Engineer: The target is a metalloregulator ArsR/SmtB family transcription factor, possibly just one domain of it, and the binder is an antibody Fv.

Target: MLSALGNAKRLLALCRLMDREMAVGALAEAVGLGQSALSQHLARLRDLGIVATRRDGQTIYYRLASDDARRLIGVLYDIYCR

Starting design: VH: QVQLQESGPGLVKPSETLSLTCTVSGGSVNSEGVYWGWIRQPPGKGLEWIGSIDESGSTYYNPSLKSRVTISVDTSKNQFSLKMNSMTAADTAVYYCARAQPLPTSKPGVYIRGAFSYWGQGTLVTVSS VL: QSALTQPPSVSGAPGQRVAISCTGSSAVIRRGNSLHWYQQLPRTAPKLLIYGNDERPSGVPDRFSGSQSGTSASLVITGLQPEDEADYFCQSRDYTLSATVFGTGTKVTVL

Predicted complex (target, then binder):
């Protein structure tokens, strides 16, 4: 988990998911990444159980999947995600 | 249309365990991204969140109540339940079940989580000393 | 433990504007957090009124609006009507405890 959080863009993406779920396009725009690069980060985070998905039609929405991840990001949020 | 209905005893003796069930209709208790919550309100007072359970079975509890609360799901009956041990007069309240689903925003590709959009009618539980 | 504090009551005449504050520590209200508001009419369940700081569910009149700045959030009712007499609760999440928190509640009285 900590090594996955060491990337500033991954951390910002996780911060945006604290109280919402987002399609990859909206999340990429919010953190200043290309969609392809962000999709690769999200795939690794999903494999680690940090994020989960919900399908709505043809759109995939990402959310935080782990209570441990939410609590950790909550602490880091106040320091890094303002 | 999703509807929620609380059921259980209206009267509980001190030190005993409260057991409430929320029956879900018009939707599935297993719906992705949905939280199922229990909230209570002592007469004339405010709302207190007791806890929630998500579609993965992960539970979230109010820290002040955590030691005596269990929330569970019965998918075969499309229900979720609350058990609260060691009831006292201070636990007398209206108990609500509620559903928090992802809600759309004015911003494309963004949904808000954590707002309870469907509520049961509430059931009064009195703890008689 | 974090709490969300609201004034116990506010009042206004029909047609007036009232505002209800919701304040808390940075653990429960800060930039990027979503606050939700509920209206509770006498002897009824709460009803979602505002979510995500400022979004209105379908069927909620546009005289209800919400905002959030710093460690404070506000619900504003313009054109106050007799049916707006109710209790109003804000709600947020304490992200360090991963816990849902409701505000202390505000009774709106229409004079």
């Amino acid at each position: 988990m900590l090594s996955a959080l060491g990337n500033a863009k991954r951390l910002l993406a996780l911060c945006r998911l604290m109280d919402r779920e987002m399609a990859v396009g909206a999340l990429a725009e919010a953190v200043g990444l290309g969609q392809s690069a962000l999709s690769q980060h999200l795939a690794r985070l999903r494999d680690l159980g940090i994020v989960a998905t919900r399908r709505d039609g043809q759109t995939i929405y990402y959310r935080l999947a782990s209570d441990d991840a939410r609590r950790l990001i909550g602490v880091l949020y106040d320091i890094y995600c303002r | 249309q999703v509807q929620l209905q609380e059921s259980g005893p209206g009267l509980v003796k001190p030190s005993e365990t409260l057991s409430l069930t929320c029956t879900v209709s018009g939707g599935s208790v297993n719906s992705e991204g949905v939280y199922w919550g229990w909230i209570r309100q002592p007469p004339g007072k405010g709302l207190e969140w007791i806890g929630s359970i998500d579609e993965s079975g992960s539970t979230y509890y109010n820290p002040s109540l955590k030691s005596r609360v269990t929330i569970s799901v019965d998918t075969s009956k499309n229900q979720f339940s609350l058990k609260m041990n060691s009831m006292t007069a201070a636990d007398t309240a209206v108990y609500y079940c509620a559903r928090a689903q992802p809600l759309p925003t004015s911003k494309p590709g963004v949904y808000i989580r954590g707002a309870f959009s469907y509520w049961g009618q509430g059931t009064l539980v009195t703890v008689s000393s | 433990q974090s709490a969300l504090t609201q004034p116990p009551s506010v009042s206004g005449a029909p047609g007036q504007r009232v505002a209800i504050s919701c304040t808390g520590s940075s653990a429960v209200i800060r930039r990027g957090n979503s606050l939700h508001w509920y209206q509770q009419l006498p002897r009824t369940a709460p009803k979602l009124l505002i979510y995500g700081n400022d979004e209105r569910p379908s069927g909620v009149p546009d005289r209800f609006s919400g905002s959030q700045s710093g460690t404070s959030a506000s619900l504003v009712i313009t054109g106050l009507q007799p049916e707006d007499e109710a209790d109003y609760f804000c709600q947020s999440r304490d992200y360090t405890l991963s816990a849902t928190v409701f505000g202390t509640g505000t009774k709106v009285t229409v004079l």

How does it sit?

Analyst: Numbering each chain sequentially, CDR-H3 runs along the target's D19 to A23, with backbone hydrogen bonds from VH G109, Y111 and R113. CDR-H1 and CDR-H2 reach target R54, R63 and D67, while VL meets M18, D19, R20, D67 and Y77. All structures and binding effects here are computed, not measured, and may be mistaken.

Engineer: Say whether VH V110I raises predicted binding.

Analyst: It doesn't; predicted binding is flat. Valine rests against target M22, and the longer isoleucine also reaches R20. The extra contact brings no evident benefit, so we keep valine.

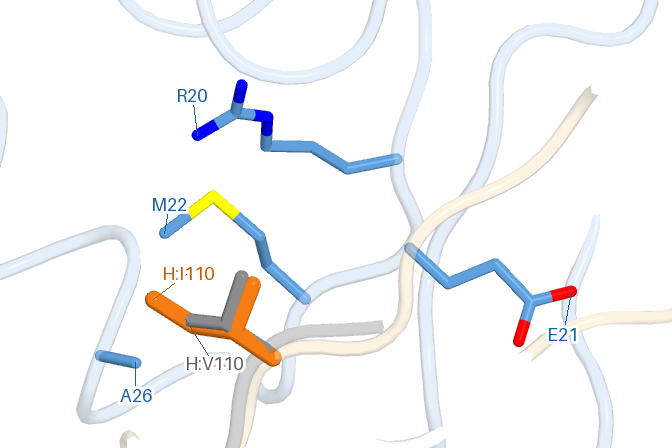
VH V110I by target R20, E21, M22 and A26, with the old side chain gray, the new one orange and target residues blue. Only one of the repeated predictions is pictured each time, with dashes for its possible hydrogen bonds; the text follows the consensus of the predictions, so the two can differ.

Engineer: Does VL S34W enhance binding in the model?

Analyst: No, it sharply reduces predicted binding. This CDR-L1 serine hydrogen-bonds to target D19 and R20. Tryptophan lies against both but bonds only to D19's backbone, and VH I112 loses touch with R20. A bulky ring seems a poor substitute for a small hydroxyl here.

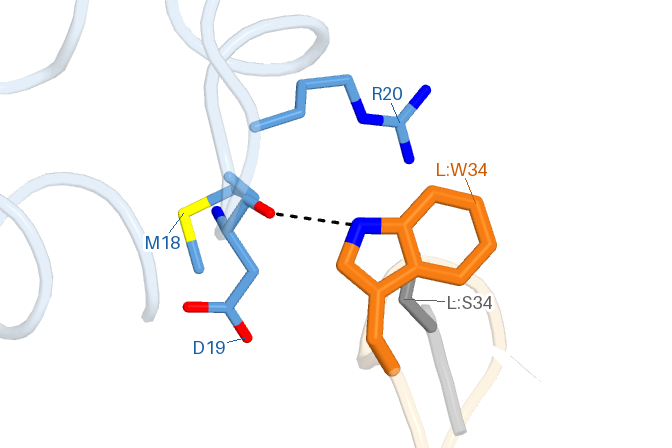
VL S34W near target M18, D19 and R20.

Engineer: After VH Y111S, does predicted binding go down?

Analyst: Yes, it is predicted to fall steeply. Besides pairing its backbone with target E21, the tyrosine hydrogen-bonds to D56 and leans on Y61. The serine variant has no reliable placement, probably because serine is too short to replace those side-chain contacts.

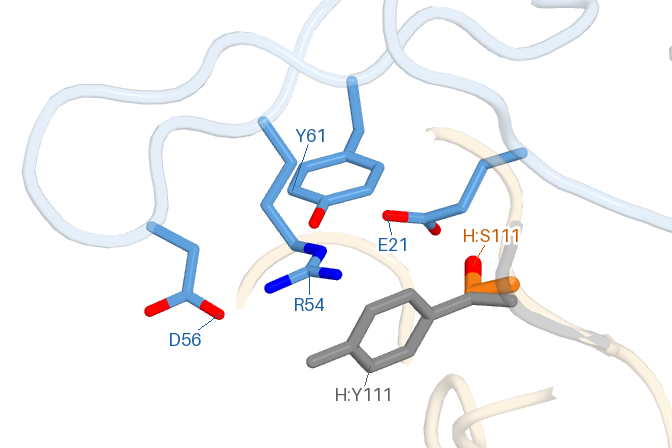
VH Y111S overlaid on the earlier pose, with target E21, R54, D56 and Y61.

Engineer: What does VH I112R do to the modelled strength of the complex?

Analyst: Weakens it greatly, by prediction. Isoleucine sits against target R20, whereas the arginine variant finds no dependable pose. Repulsion between the positive charges is a plausible cause.

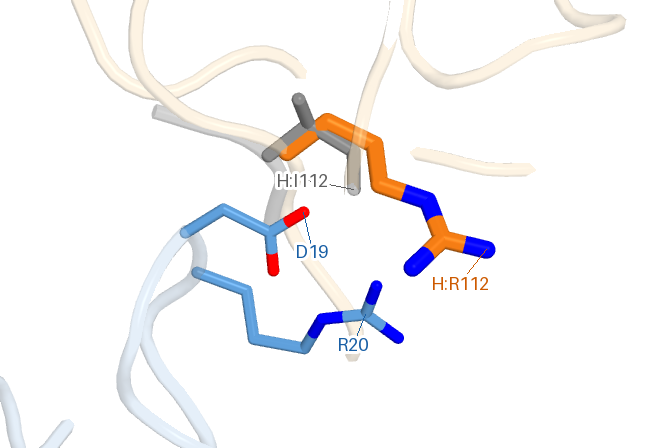
VH I112R overlaid on the earlier pose, beside target D19 and R20.

Engineer: Say whether VL Y95P raises computed binding.

Analyst: It doesn't; computed binding holds level. In CDR-L3, proline keeps tyrosine's contact with target M18 and adds G74, while VL R93 gains a salt bridge to D19. The aromatic ring appears dispensable, but the working design stays unchanged.

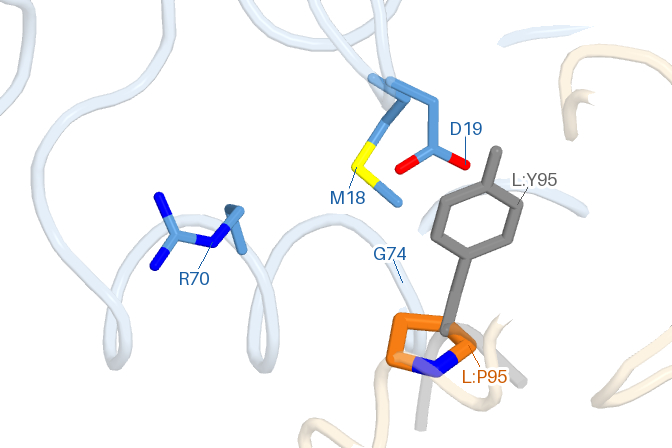
VL Y95P with target M18, D19, R70 and G74.

Engineer: Is VH P102D expected to enhance binding?

Analyst: No, it is expected to reduce it. This CDR-H3 proline touches both target E21 and R54. Aspartate forms a salt bridge with R54 but puts its negative charge beside E21, and VH R113 loses its own bridge to E21. Those costs may outweigh the new pairing.

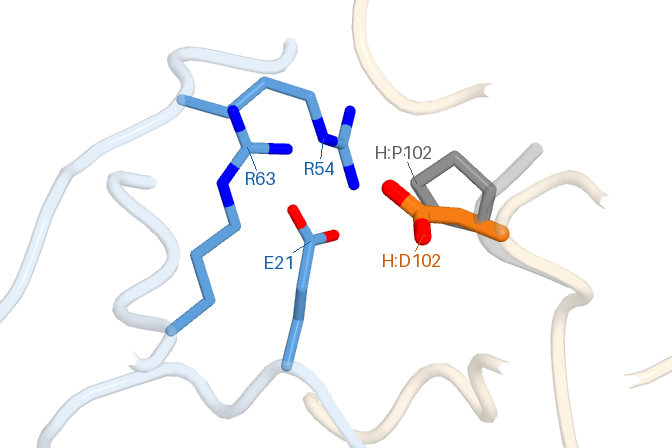
VH P102D among target E21, R54 and R63.

Engineer: Does predicted binding drop with VH I112E?

Analyst: No, the prediction stays level. Glutamate keeps the contact with target R20 and adds a salt bridge to it, and VL R93 pairs with D19. Tolerating glutamate but not arginine fits the charge explanation, though the cost of shedding water may cancel any gain. Isoleucine stays.

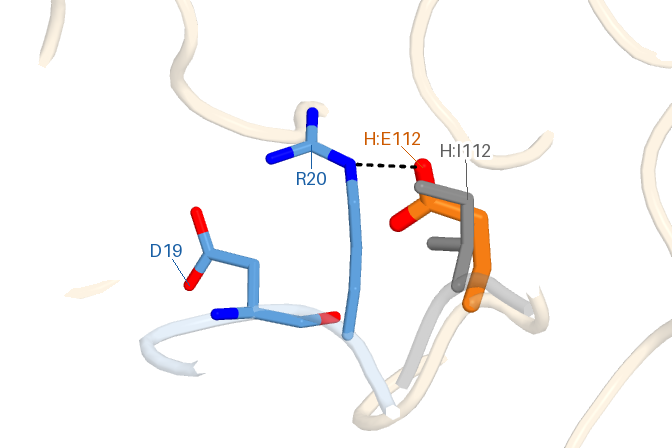
VH I112E beside target D19 and R20.

Engineer: What does VH G109Y do to the complex's predicted strength?

Analyst: Weakens it severely in the model. Glycine's backbone hydrogen-bonds to that of target A23, and with tyrosine the binder cannot be placed with confidence. The loop may need glycine's small size or its unusual backbone freedom.

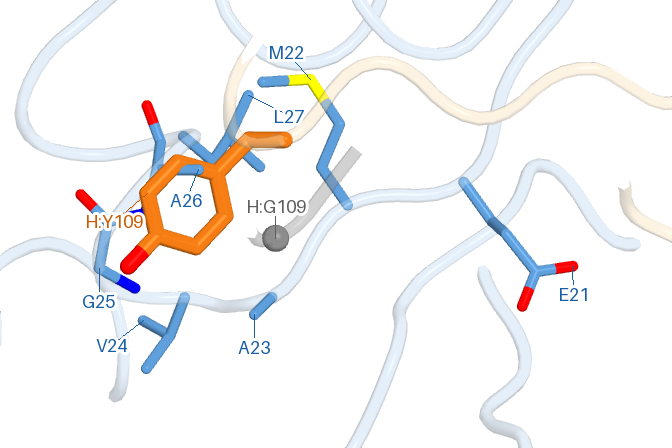
VH G109Y overlaid on the earlier pose, along target E21 to L27.

Engineer: Say whether VH I112P raises modelled binding.

Analyst: It doesn't; modelled binding drops a long way. Isoleucine's contact with target R20 gives way to an uncertain pose. Proline lacks an amide hydrogen and restricts the backbone, so it could distort the stretch between VH Y111 and R113, which both pair with the target's backbone.

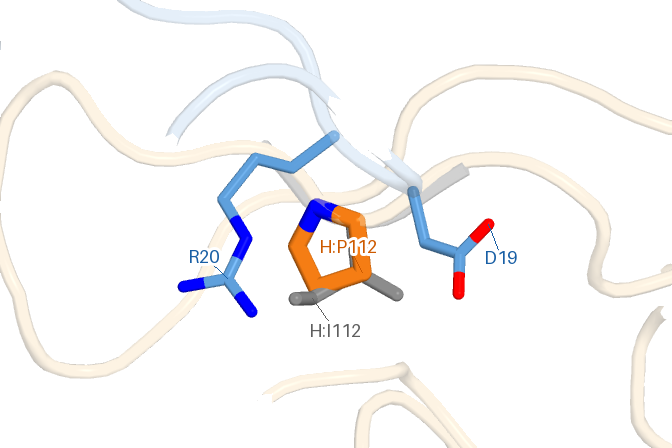
VH I112P near target D19 and R20.

Engineer: Does the VH N30T variant enhance computed binding?

Analyst: Yes, it enhances computed binding and becomes the working design. Neither residue at this CDR-H1 position touches the target consistently, and the only new proximity puts VH R113 near the like-charged target R70. The contacts don't explain the gain.

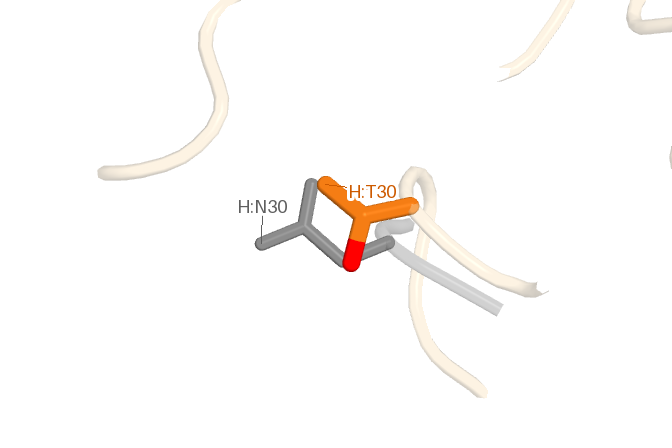
VH N30T, with no target residue close enough to draw.

Engineer: With VH G33S added, does predicted binding go down?

Analyst: No, it is predicted to stay about the same. This CDR-H1 glycine only grazes target R63, while serine hydrogen-bonds to both E21 and R63. A small polar group evidently fits, but without a clear benefit we keep glycine.

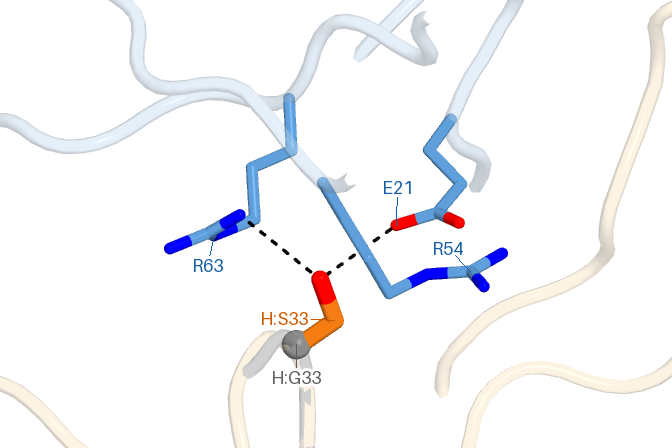
VH G33S with target E21, R54 and R63.

Engineer: What does VH P102K do to the computed strength of the complex?

Analyst: Weakens it, the model says. Lysine gives up proline's contact with target E21 and brings a positive charge against R54. Since aspartate also fares worse, a neutral residue seems to suit this spot between opposite charges, and proline may help shape the loop too.

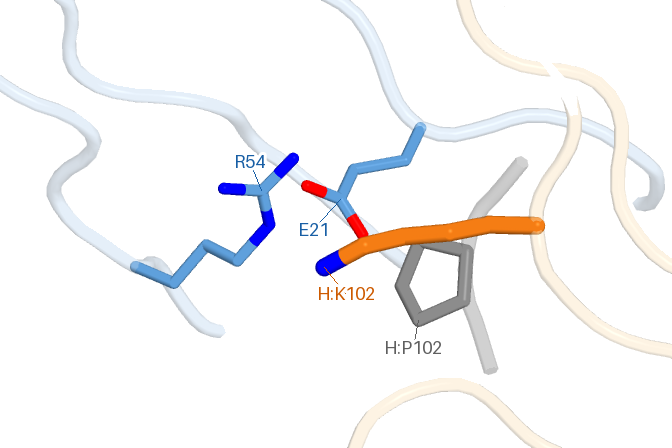
VH P102K by target E21 and R54.

Engineer: Say whether VH G33E raises predicted binding.

Analyst: It doesn't; it lowers predicted binding drastically. Glutamate forms salt bridges with target R54 and R63, which glycine cannot, but also approaches the negative E21. VH E32 and P102 both lose contact with R54. Given that serine is tolerated, crowding and repulsion are the likely problems.

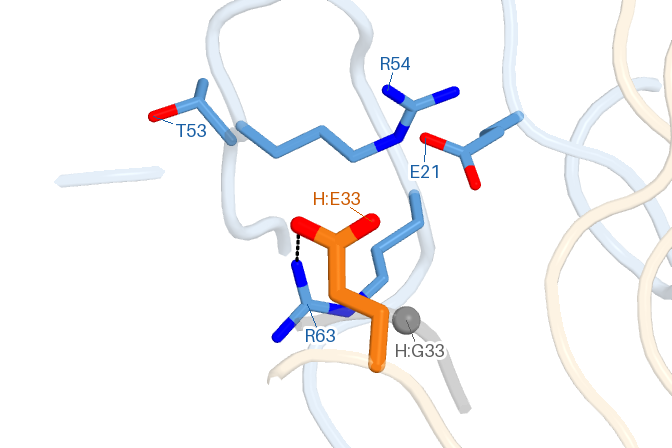
VH G33E among target E21, T53, R54 and R63.

Engineer: Is VH G109I predicted to enhance binding?

Analyst: No, a large reduction is predicted. Where glycine pairs with the backbone of target A23, isoleucine leaves the binder without a trustworthy pose. As with tyrosine, the side chain may be more than this part of the loop can accommodate.

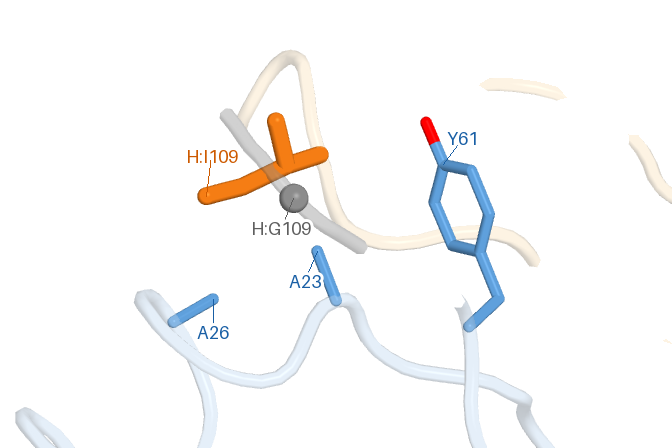
VH G109I near target A23, A26 and Y61.

Engineer: After VH R113I, does modelled binding fall?

Analyst: No, modelled binding rises instead, and this becomes the working design, carrying VH N30T/R113I. The arginine sits close to target R63 and R70, both positive. Isoleucine keeps the backbone bond to D19 and nestles against D19, R20 and E21, so relief of repulsion is a reasonable reading. Elsewhere, VH E32 gains a hydrogen bond to the target's R55 backbone and VH Y60 meets S66, while VH I112 leaves R20.

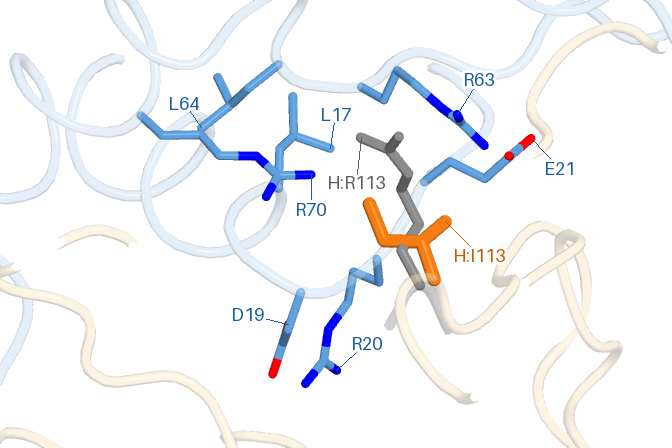
VH R113I with target L17, D19, R20, E21, R63, L64 and R70.

Engineer: What does VH S31T do to the complex's predicted strength?

Analyst: Nothing notable in the prediction. Neither serine nor threonine makes lasting target contact from this CDR-H1 position. VL Y95 slips off target D19 at no apparent cost, and we keep serine.

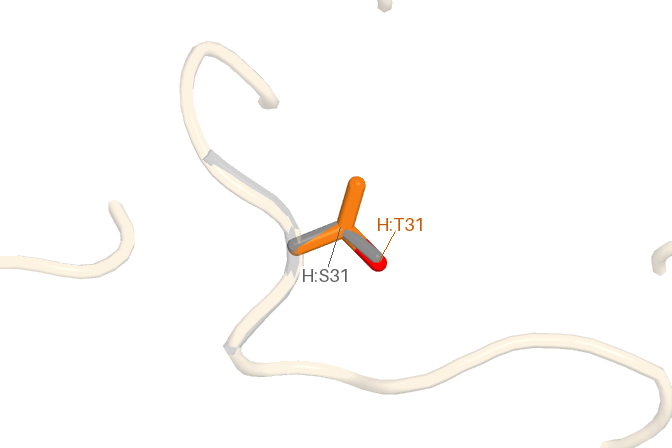
VH S31T, with no target residue within drawing range.

Engineer: Say whether VL N33L raises computed binding.

Analyst: It doesn't; computed binding is flat. This CDR-L1 asparagine hydrogen-bonds to target Y77, while leucine lies against M18, D19 and Y77. VL R30 gains contact with G74 and VH I112 returns to R20, but VH Y35 and Y60 lose R70, and Y60 also loses S66. The changes appear to balance, so asparagine stays.

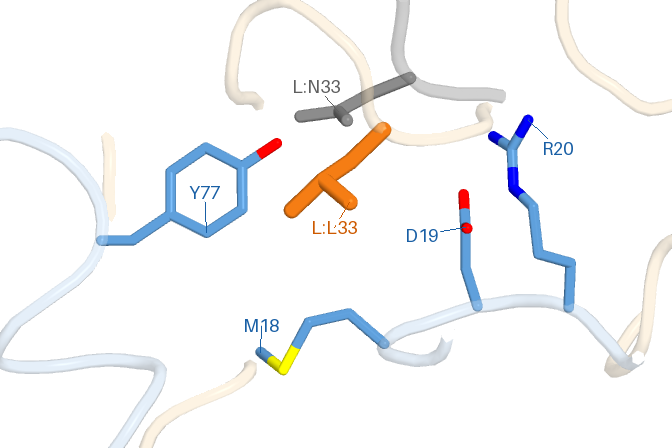
VL N33L beside target M18, D19, R20 and Y77.

Engineer: Does VH G109I enhance predicted binding now that R113I is in place?

Analyst: No, it again cuts predicted binding heavily. This time there is a pose: isoleucine keeps the backbone bond to target A23 and touches A26. VH P108 gains a hydrogen bond to Y61, while VL Y95 loses D19. These contacts don't account for so large a loss, though strain from replacing glycine would fit every substitution tried here.

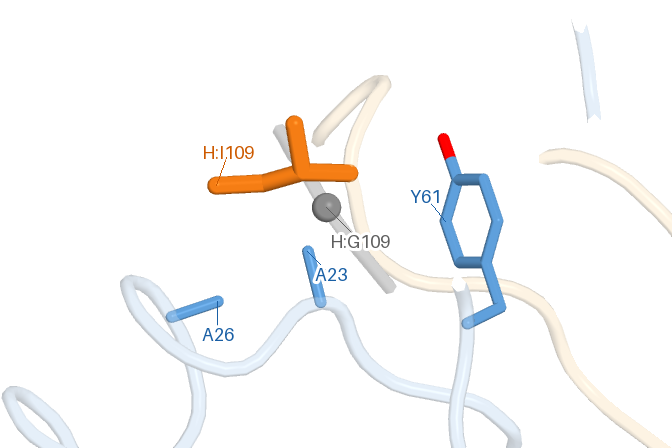
VH G109I on the R113I background, with target A23, A26 and Y61.

Engineer: Which design comes out best overall?

Analyst: VH N30T/R113I, with VL unchanged. It is predicted to bind far better than the start, and its interface is modelled with confidence.

Final design: VH: QVQLQESGPGLVKPSETLSLTCTVSGGSVTSEGVYWGWIRQPPGKGLEWIGSIDESGSTYYNPSLKSRVTISVDTSKNQFSLKMNSMTAADTAVYYCARAQPLPTSKPGVYIIGAFSYWGQGTLVTVSS VL: QSALTQPPSVSGAPGQRVAISCTGSSAVIRRGNSLHWYQQLPRTAPKLLIYGNDERPSGVPDRFSGSQSGTSASLVITGLQPEDEADYFCQSRDYTLSATVFGTGTKVTVL

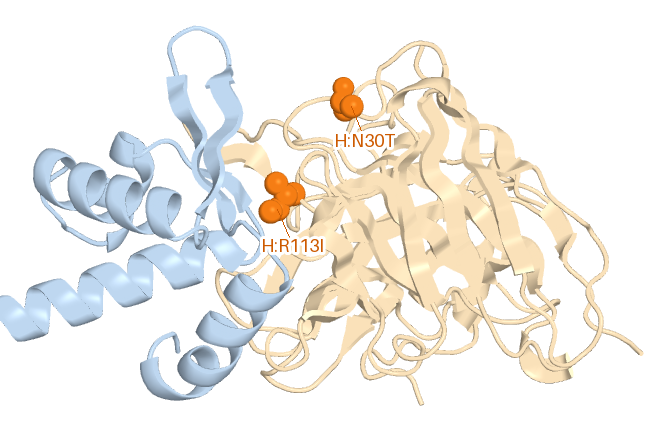
The whole final complex, with the target pale blue, the binder pale orange and the side chains that differ from the start as orange spheres.

Engineer: So what does this target want from a binder?

Analyst: The predictions favor a CDR-H3 that pairs backbone to backbone with target D19, E21 and A23. They favor glycine at VH 109, tyrosine at VH 111 reaching target D56 and Y61, and uncharged isoleucine over arginine at VH 113. Near target E21 and R54, they prefer proline at VH 102 and a small residue at VH 33. VL 34 suits a small hydrogen-bonding side chain facing target D19. Threonine at VH 30 helps for reasons the contacts don't reveal.

Around that core, VH Y35 and Y60 meet the target's R63 to R70 region, and VL meets M18, D67, Y77 and D78. VH 31 and 110 and VL 33 and 95 tolerate the substitutions tried.

The predictions disfavor bulk at VH 109 or VL 34, arginine or proline at VH 112, either charge at VH 102, and glutamate at VH 33. Where the target's acidic and basic residues lie side by side, a new salt bridge can come with a clash of like charges, so check all of a residue's neighbours before adding a charge.